Student: Which surface of the target, ribonuclease P protein component 4 from the TACK group, does this minibinder cover?

Tutor: Mainly the face of a set of strands, along with a neighbouring loop and helix. All structures and binding effects here are computed, and none is measured.

Student: The target sequence is MKGKSEIRDLARQRIRWLFKLAYDETRKGNYGRARRYAELIIRVAEKGKIRVPRSIKRSICKNCRVILIPGLTARVRIRSEGSKGSHVIVTCTLCGWMKRYYIKAGIYEKKGEGVNKGSKA

The starting binder is SDEEELLREFEDEMAEVIELAMIGEDPEKAKKMLKEIEKKYGKNPKARKIYEQLAPFVKEMIREAEE

A model of the two together, with the target as the first chain:
Amino acid sequence: MKGKSEIRDLARQRIRWLFKLAYDETRKGNYGRARRYAELIIRVAEKGKIRVPRSIKRSICKNCRVILIPGLTARVRIRSEGSKGSHVIVTCTLCGWMKRYYIKAGIYEKKGEGVNKGSKA
Amino acid sequence: SDEEELLREFEDEMAEVIELAMIGEDPEKAKKMLKEIEKKYGKNPKARKIYEQLAPFVKEMIREAEE
């Protein structure tokens, strides 16, 4: 019978493998398959009682669950606001979900998650 | 103007490094690209200011990919 440490290690290995599969399917345009693998990542982490690695978690669109691949399914833009700092904006090009990172003097704040089809008046 | 184009190129290159750091597959390449951006654009005061704001954010993303 496997111990808790071995179970968590297996879950981490499976998450990284599932992420590779989801990434590869997204590059092929097989978004339905990619989403199913991304959903499995979440389930494997919950069952294994581990955290999804932050680099993987931020690559999964929270609205449509496709893998965010810059230049294909995601766009990154920078907006500088002088003394107020800079914004980094990541947009899912499939569903319009976007995430804004507000960065001030090297300290960043997460803000503005959700589907965005345009500016509010 | 030539400065507006330089700053646009700088922002494009910074966005590319952020994109690579977000994916997390090659944190060493992201580190190298960040250093090269500082060398290439860091003499321009406007680019330097933006670089100083963004570089710690990029470094933290790279660190997360190394987990």

The first trial substitutes E to L at position 11, K to R at 49 and E to D at 64. Binder E11 grazes target I78, K49 grazes target G82 and S83, and E64 forms salt bridges with target R54 and R58. How does predicted binding shift, if at all?

Tutor: It shifts upward, and this becomes the template, the best design so far, on which further substitutions are made. L11 packs against target I78, D64 keeps the salt bridges, and R49 remains peripheral. Leucine plausibly suits that nonpolar neighbour better than glutamate, but no substitution is tested alone.

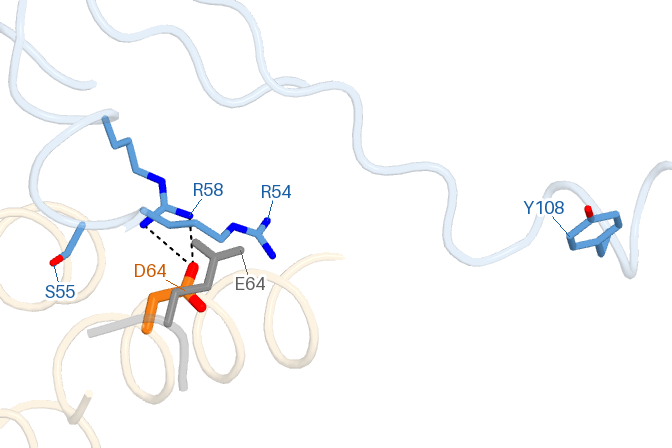
E to D at position 64 near target R54 and R58, with the old side chain gray, the new one orange and target residues blue. Only one of the repeated predictions is pictured each time, with dashes for its possible hydrogen bonds; the text goes by what most predictions agree on, which may be fewer bonds.

Student: Binder P56 has no steady target contact. Is the variant with P to A at position 56 predicted to be the better binder?

Tutor: No, predicted worse. Alanine makes no lasting contact either, and binder Q53 loses its hydrogen bond to the backbone of target G82. Proline may shape the helix here, but the contacts don't settle the cause.

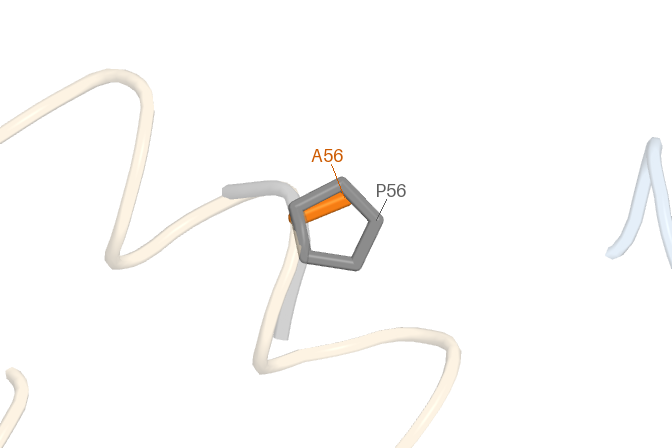
P to A at position 56, with no target residue close enough to draw.

Student: Take F to V at position 57, E to W at 60 and M to D at 61. Binder F57 lies against target V88, Y101 and I103, E60 pairs with target R54, and M61 rests on target R58. What happens to predicted affinity?

Tutor: It drops sharply, and no reliable bound arrangement emerges. Losing an aromatic ring, a salt bridge and a nonpolar contact together could explain that, though their shares are unknown.

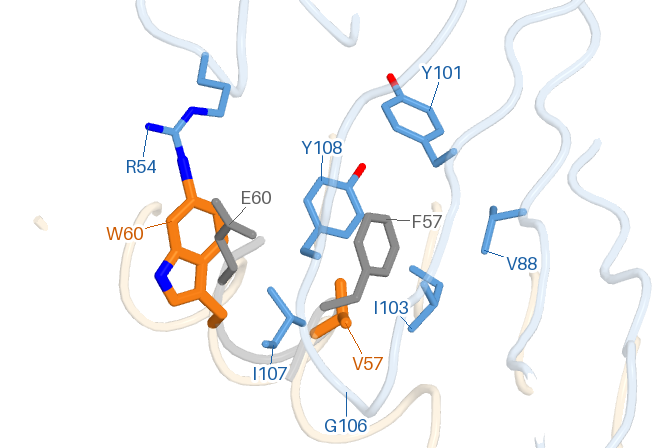
F to V at position 57 and E to W at 60, near target R54, V88, Y101 and I103.

Student: Now E to D at position 19, where the binder touches target P70 and V76, with F to L at 57, on the V88, Y101 and I103 patch. Is that a predicted gain, loss or neutral?

Tutor: A large loss. Both smaller residues keep their partners, while binder M22 leaves target P70. They may fill the space less well, but the contacts alone hardly explain so large a drop.

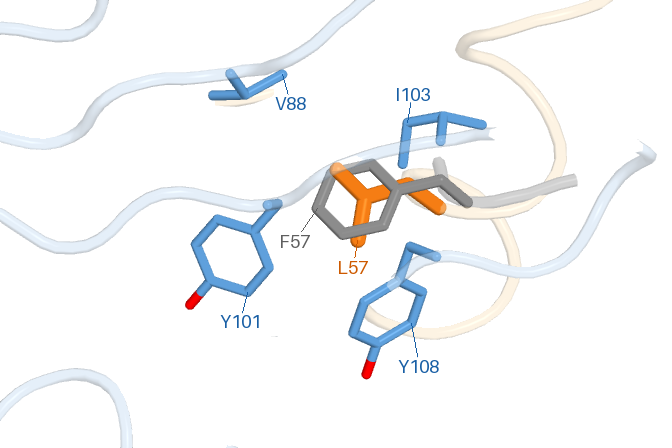
F to L at position 57, near target V88, Y101 and I103.

Student: E to Y at position 60 replaces a salt-bridge partner of target R54. I claim variant and template are predicted to bind about equally. True or false?

Tutor: False; the variant is predicted to bind far worse. Tyrosine packs on target Y108, but the salt bridge goes, as does binder M22's contact with target P70. An acid seems more useful beside that arginine than a ring.

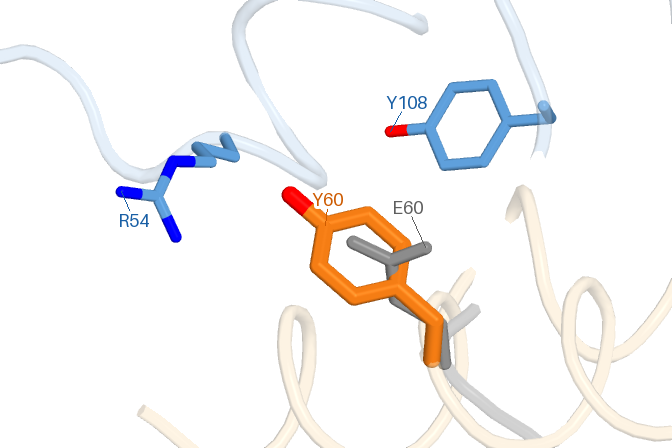
E to Y at position 60, near target R54 and Y108.

Student: Consider E to Q at position 19, F to R at 57 and A to S at 65. Binder E19 touches target P70 and V76, F57 covers its nonpolar patch, and A65 skims target S55. Which way does modelled binding move?

Tutor: Steeply downward. Q19 and S65 keep their predecessors' contacts, but R57 retains only target I103. A charge on a hydrophobic patch is the likely problem, although it isn't isolated.

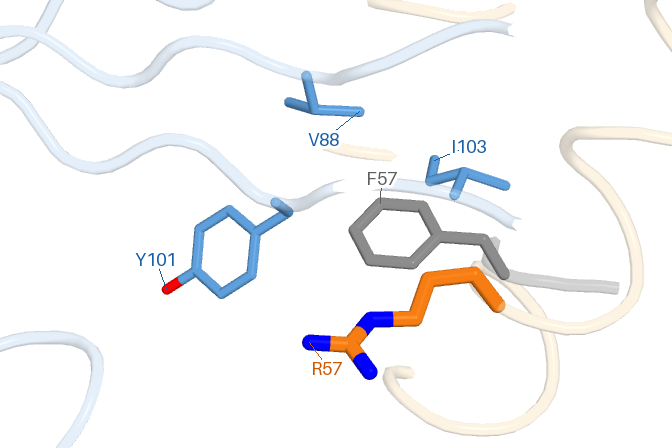
F to R at position 57, near target V88, Y101 and I103.

Student: E to Q at position 19, beside target P70 and V76, returns with M to S at 22. Binder M22 packs on target P70 and V90. Is this predicted to bind better?

Tutor: No, predicted far worse. Q19 holds its contacts, whereas S22 only brushes target S55, R58 and S59. Serine is probably too short and polar to replace methionine, but Q19 may contribute too.

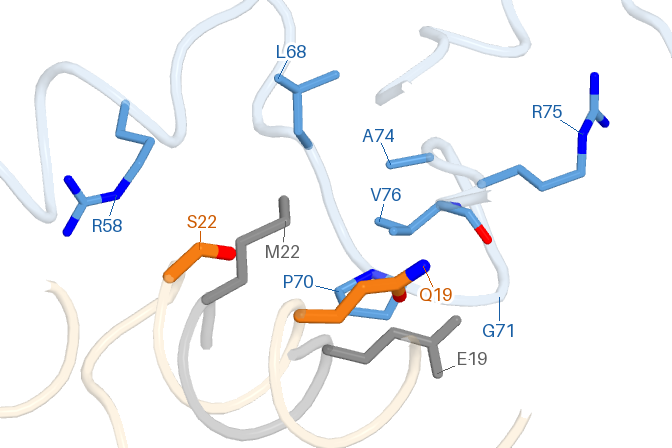
M to S at position 22 and E to Q at 19, near target L68, P70 and V76.

Student: What do E to L at position 19 and E to G at 67 do to predicted affinity? Binder E19 rests on target P70 and V76, and E67 has a backbone hydrogen bond with target R16.

Tutor: They reduce it greatly. L19 adds target A74, but G67 loses the hydrogen bond, and binder I18 and M22 slip off target V76 and P70 respectively. Leucine may disturb its neighbours, or flexible glycine may loosen the tail.

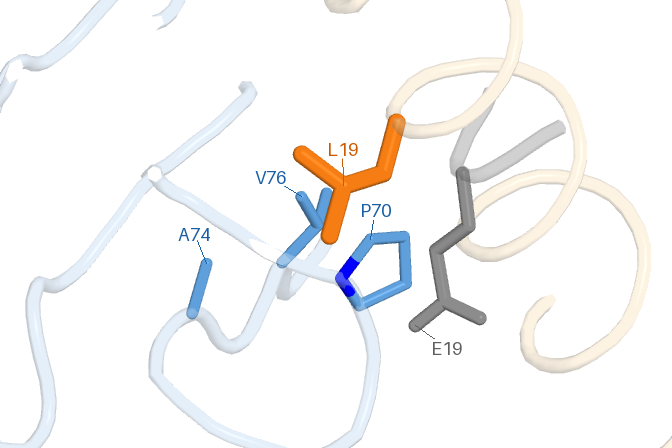
E to L at position 19, near target P70, A74 and V76.

Student: How would you label the prediction for F to Q at position 57 alone, replacing the ring on target V88, Y101 and I103: gain, loss or neutral?

Tutor: Loss, and a large one. Glutamine touches only I103. With nothing else substituted, this suggests the patch needs broad nonpolar cover that a polar amide cannot supply.

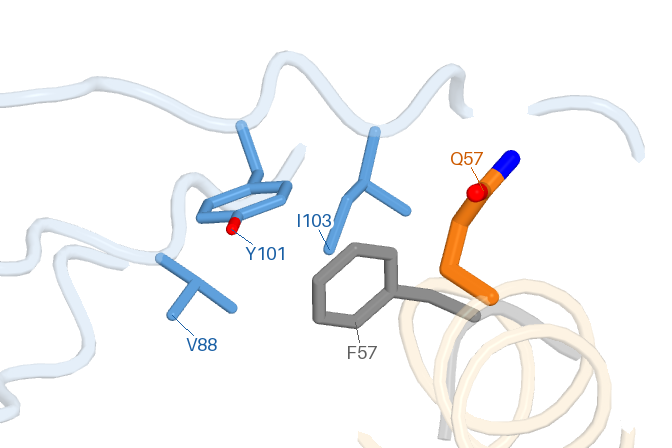
F to Q at position 57, near target V88, Y101 and I103.

Student: Binder A15 sits against target I78. Is it true that A to W at position 15 leaves predicted binding about the same?

Tutor: False; it is predicted to be much weaker. The binder shifts, placing tryptophan on target P70 and V76. Binder E19 gains polar contacts with target Y23 and R27, but binder L11 and I18 both lose target I78. The ring apparently cannot fit where alanine sits.

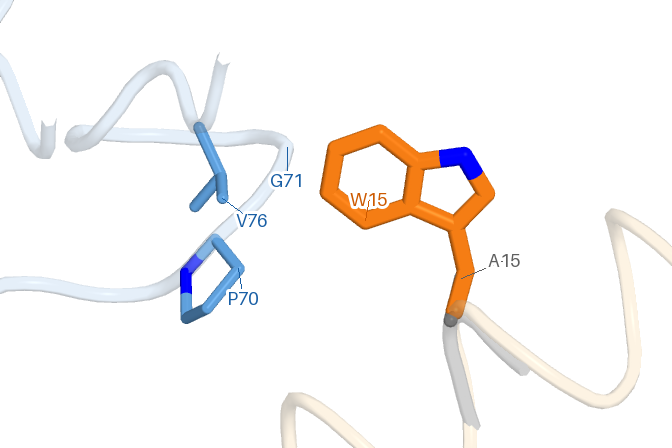
A to W at position 15 near target P70 and V76, with the old binder laid onto the new pose.

Student: Next come L to F at position 54, D to E at 64 and E to F at 67. Binder L54 contacts target I78, S86 and I103, D64 pairs with target R54 and R58, and E67 bonds to target R16. How does computed binding shift?

Tutor: Far downward. F54 additionally reaches target H87 and V88, and E64 keeps the salt bridges, but F67 loses the hydrogen bond. Binder I18 and M22 also lose target V76 and P70 respectively. The larger ring may push the helices out of place, though the tail could matter too.

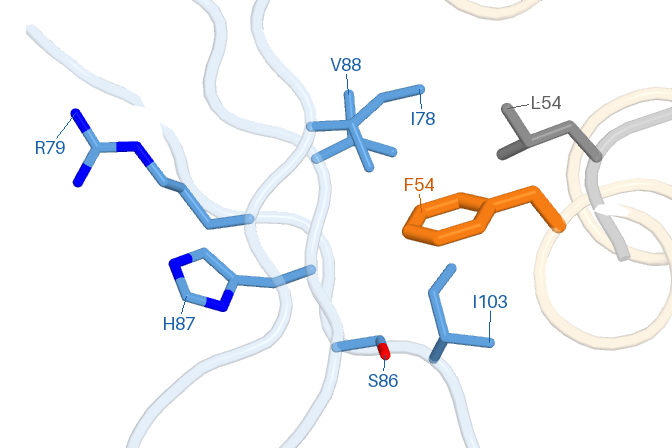
L to F at position 54, near target I78, S86, V88 and I103.

Student: Take Q to N at position 53, L to N at 54 and A to N at 65. Binder Q53 hydrogen bonds to target G82 and S86, L54 rests on target I78, S86 and I103, and A65 grazes target S55. Is this the better binder in the predictions?

Tutor: No, far worse, with no dependable placement on the target. Asparagine is polar and a poor helix former, so it may spoil both the packing at 54 and the helix itself.

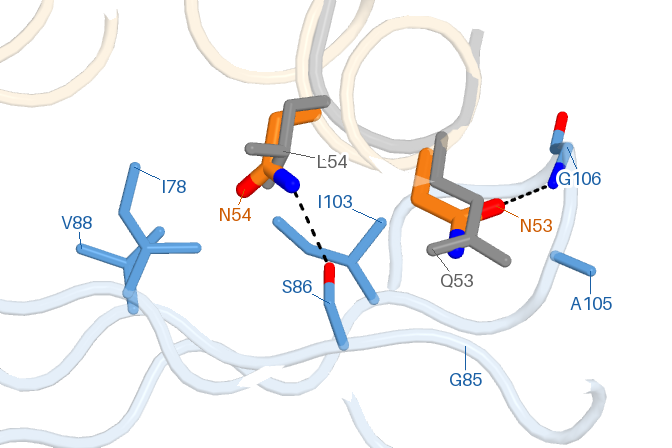
Q to N at position 53 and L to N at 54, near target I78, S86 and I103.

Student: What does A to K at position 65, where alanine just reaches target S55, do to expected affinity?

Tutor: It leaves it about unchanged, so the template stays. Lysine packs on S55 and binder E25 gains a salt bridge with target R27, while binder Q53 loses its bond to target G82. This edge position seems to have room for a longer side chain.

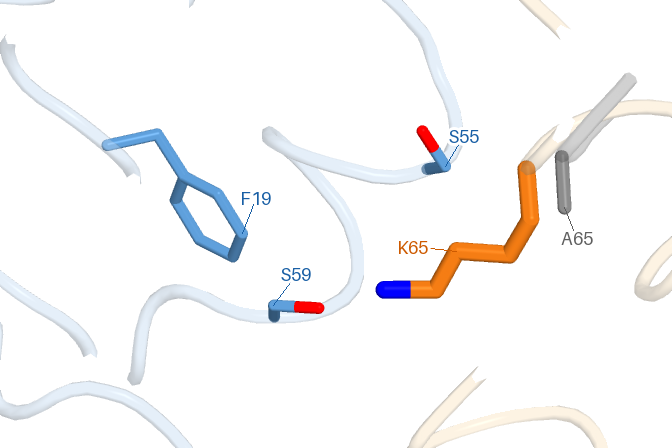
A to K at position 65, near target S55 and S59.

Student: Binder I50 packs against target S80. Is I to H at position 50 a predicted gain, loss or neutral?

Tutor: A gain, and the new template. Histidine keeps the packing and adds a hydrogen bond to S80, plausibly suiting that hydroxyl better than isoleucine can. Binder Q53 loses its bonds to target G82 and S86, so those look dispensable.

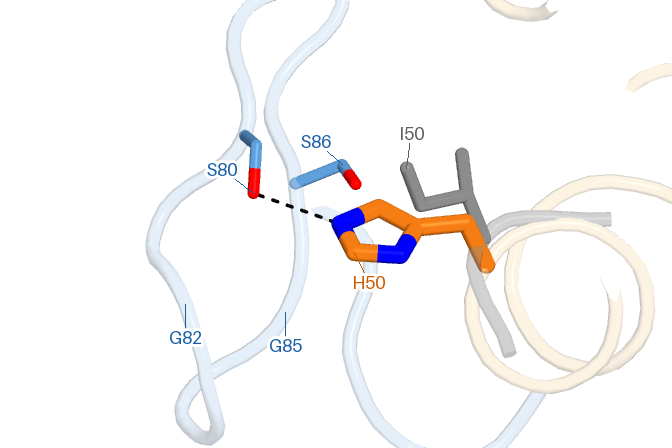
I to H at position 50, near target S80, G82 and S86.

Student: Consider L to K at position 11, on target I78, with P to R at 56, which lacks a steady partner. True or false: predicted binding roughly matches the template's?

Tutor: False; the variant is predicted to bind worse. K11 still touches I78 and hydrogen bonds to target S80, and R56 reaches target I107, but binder M22 loses target P70. Added positive charge may suit this basic target poorly, or removing proline may again be costly.

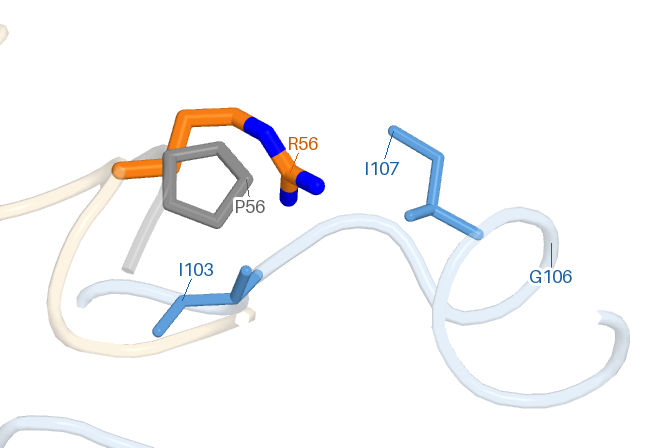
P to R at position 56, near target I103, G106 and I107.

Student: How does predicted binding move with A to Y at position 15 and I to V at 23? Binder A15 touches target V76 and I78, and I23 touches target P70.

Tutor: Sharply downward, and the complex has no trustworthy arrangement. Given the tryptophan result, crowding at 15 is the likelier cause, though V23 is never examined alone.

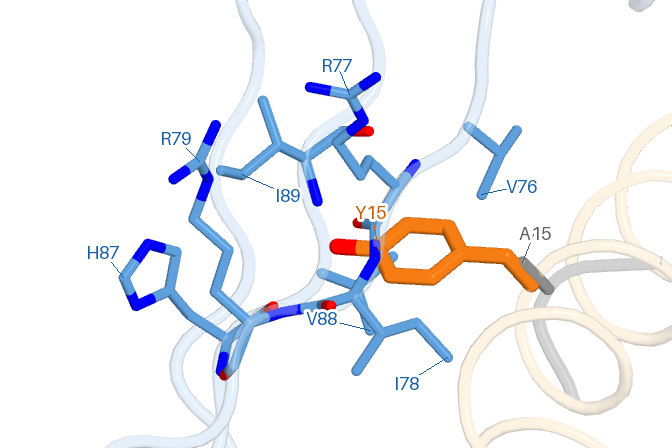
A to Y at position 15 near target V76, I78 and V88, with the variant laid onto the earlier pose.

Student: Now I to V at position 18 and A to H at 65. Binder I18 packs on target V76, I78 and V88, while A65 currently has no steady contact. Is this predicted to bind better?

Tutor: Yes, predicted better, and it becomes the template. V18 keeps only target V76, H65 packs on target S55, and binder H50 adds a hydrogen bond to target S86. Valine may let the helices settle closer. Lysine also reached S55 without a predicted gain, so that contact alone is a doubtful explanation.

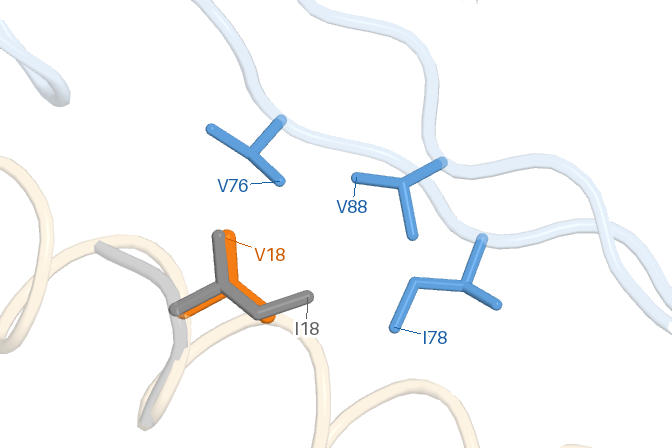
I to V at position 18, near target V76, I78 and V88.

Student: What does F to V at position 57 by itself do to predicted affinity? The ring still covers target V88, Y101 and I103.

Tutor: It reduces it. Valine touches target Y101, Y102 and I103 but misses V88, and binder H50 loses target S80. Being nonpolar seems insufficient without phenylalanine's reach.

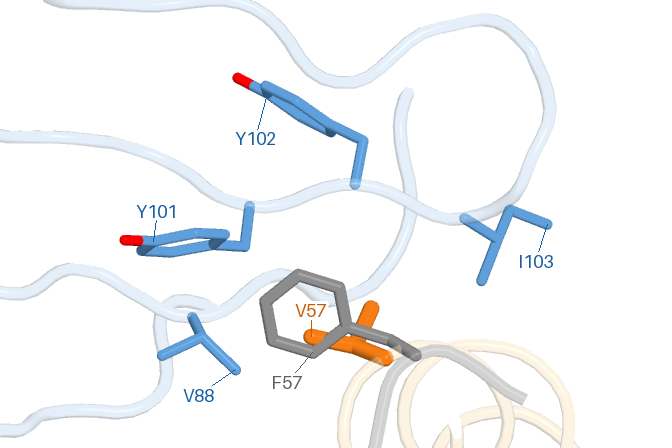
F to V at position 57, near target V88, Y101, Y102 and I103.

Student: Which design is best overall?

Tutor: The template carrying L11, V18, R49, H50, D64 and H65. It is predicted to bind far better than the starting binder, with a confidently modelled interface.

Its sequence is SDEEELLREFLDEMAEVVELAMIGEDPEKAKKMLKEIEKKYGKNPKARRHYEQLAPFVKEMIRDHEE

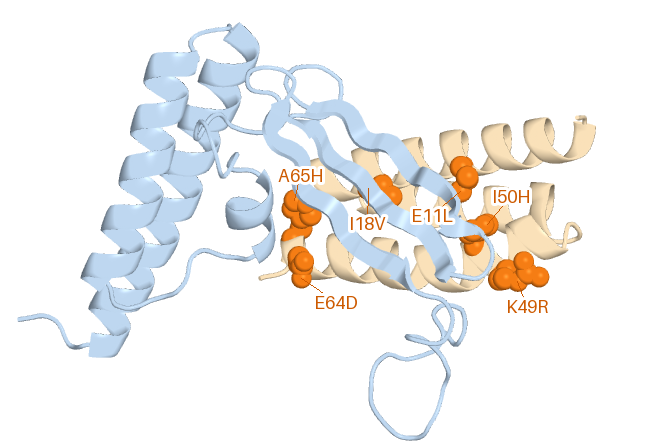
The final complex, with the target pale blue, the binder pale orange and side chains that differ from the start as orange spheres.

Student: What does this target want from a binder?

Tutor: The predictions favor a closely fitted nonpolar centre: binder F57 on target V88, Y101 and I103, and a small A15 against target V76 and I78. Binder L11, V18, M22 and L54 complete that packing, although they are only changed in combinations. Around it, the predictions favor histidine at 50 for target S80 and S86, and acids at 60 and 64 near target R54 and R58. Binder P56 is worth keeping, as, less certainly, are E19 and E67, while position 65 tolerates larger residues.

The predictions argue against large rings at 15, smaller or polar residues at 57, and trading the acid at 60 for a ring. Extra contacts appear to help little when they displace the surrounding packing.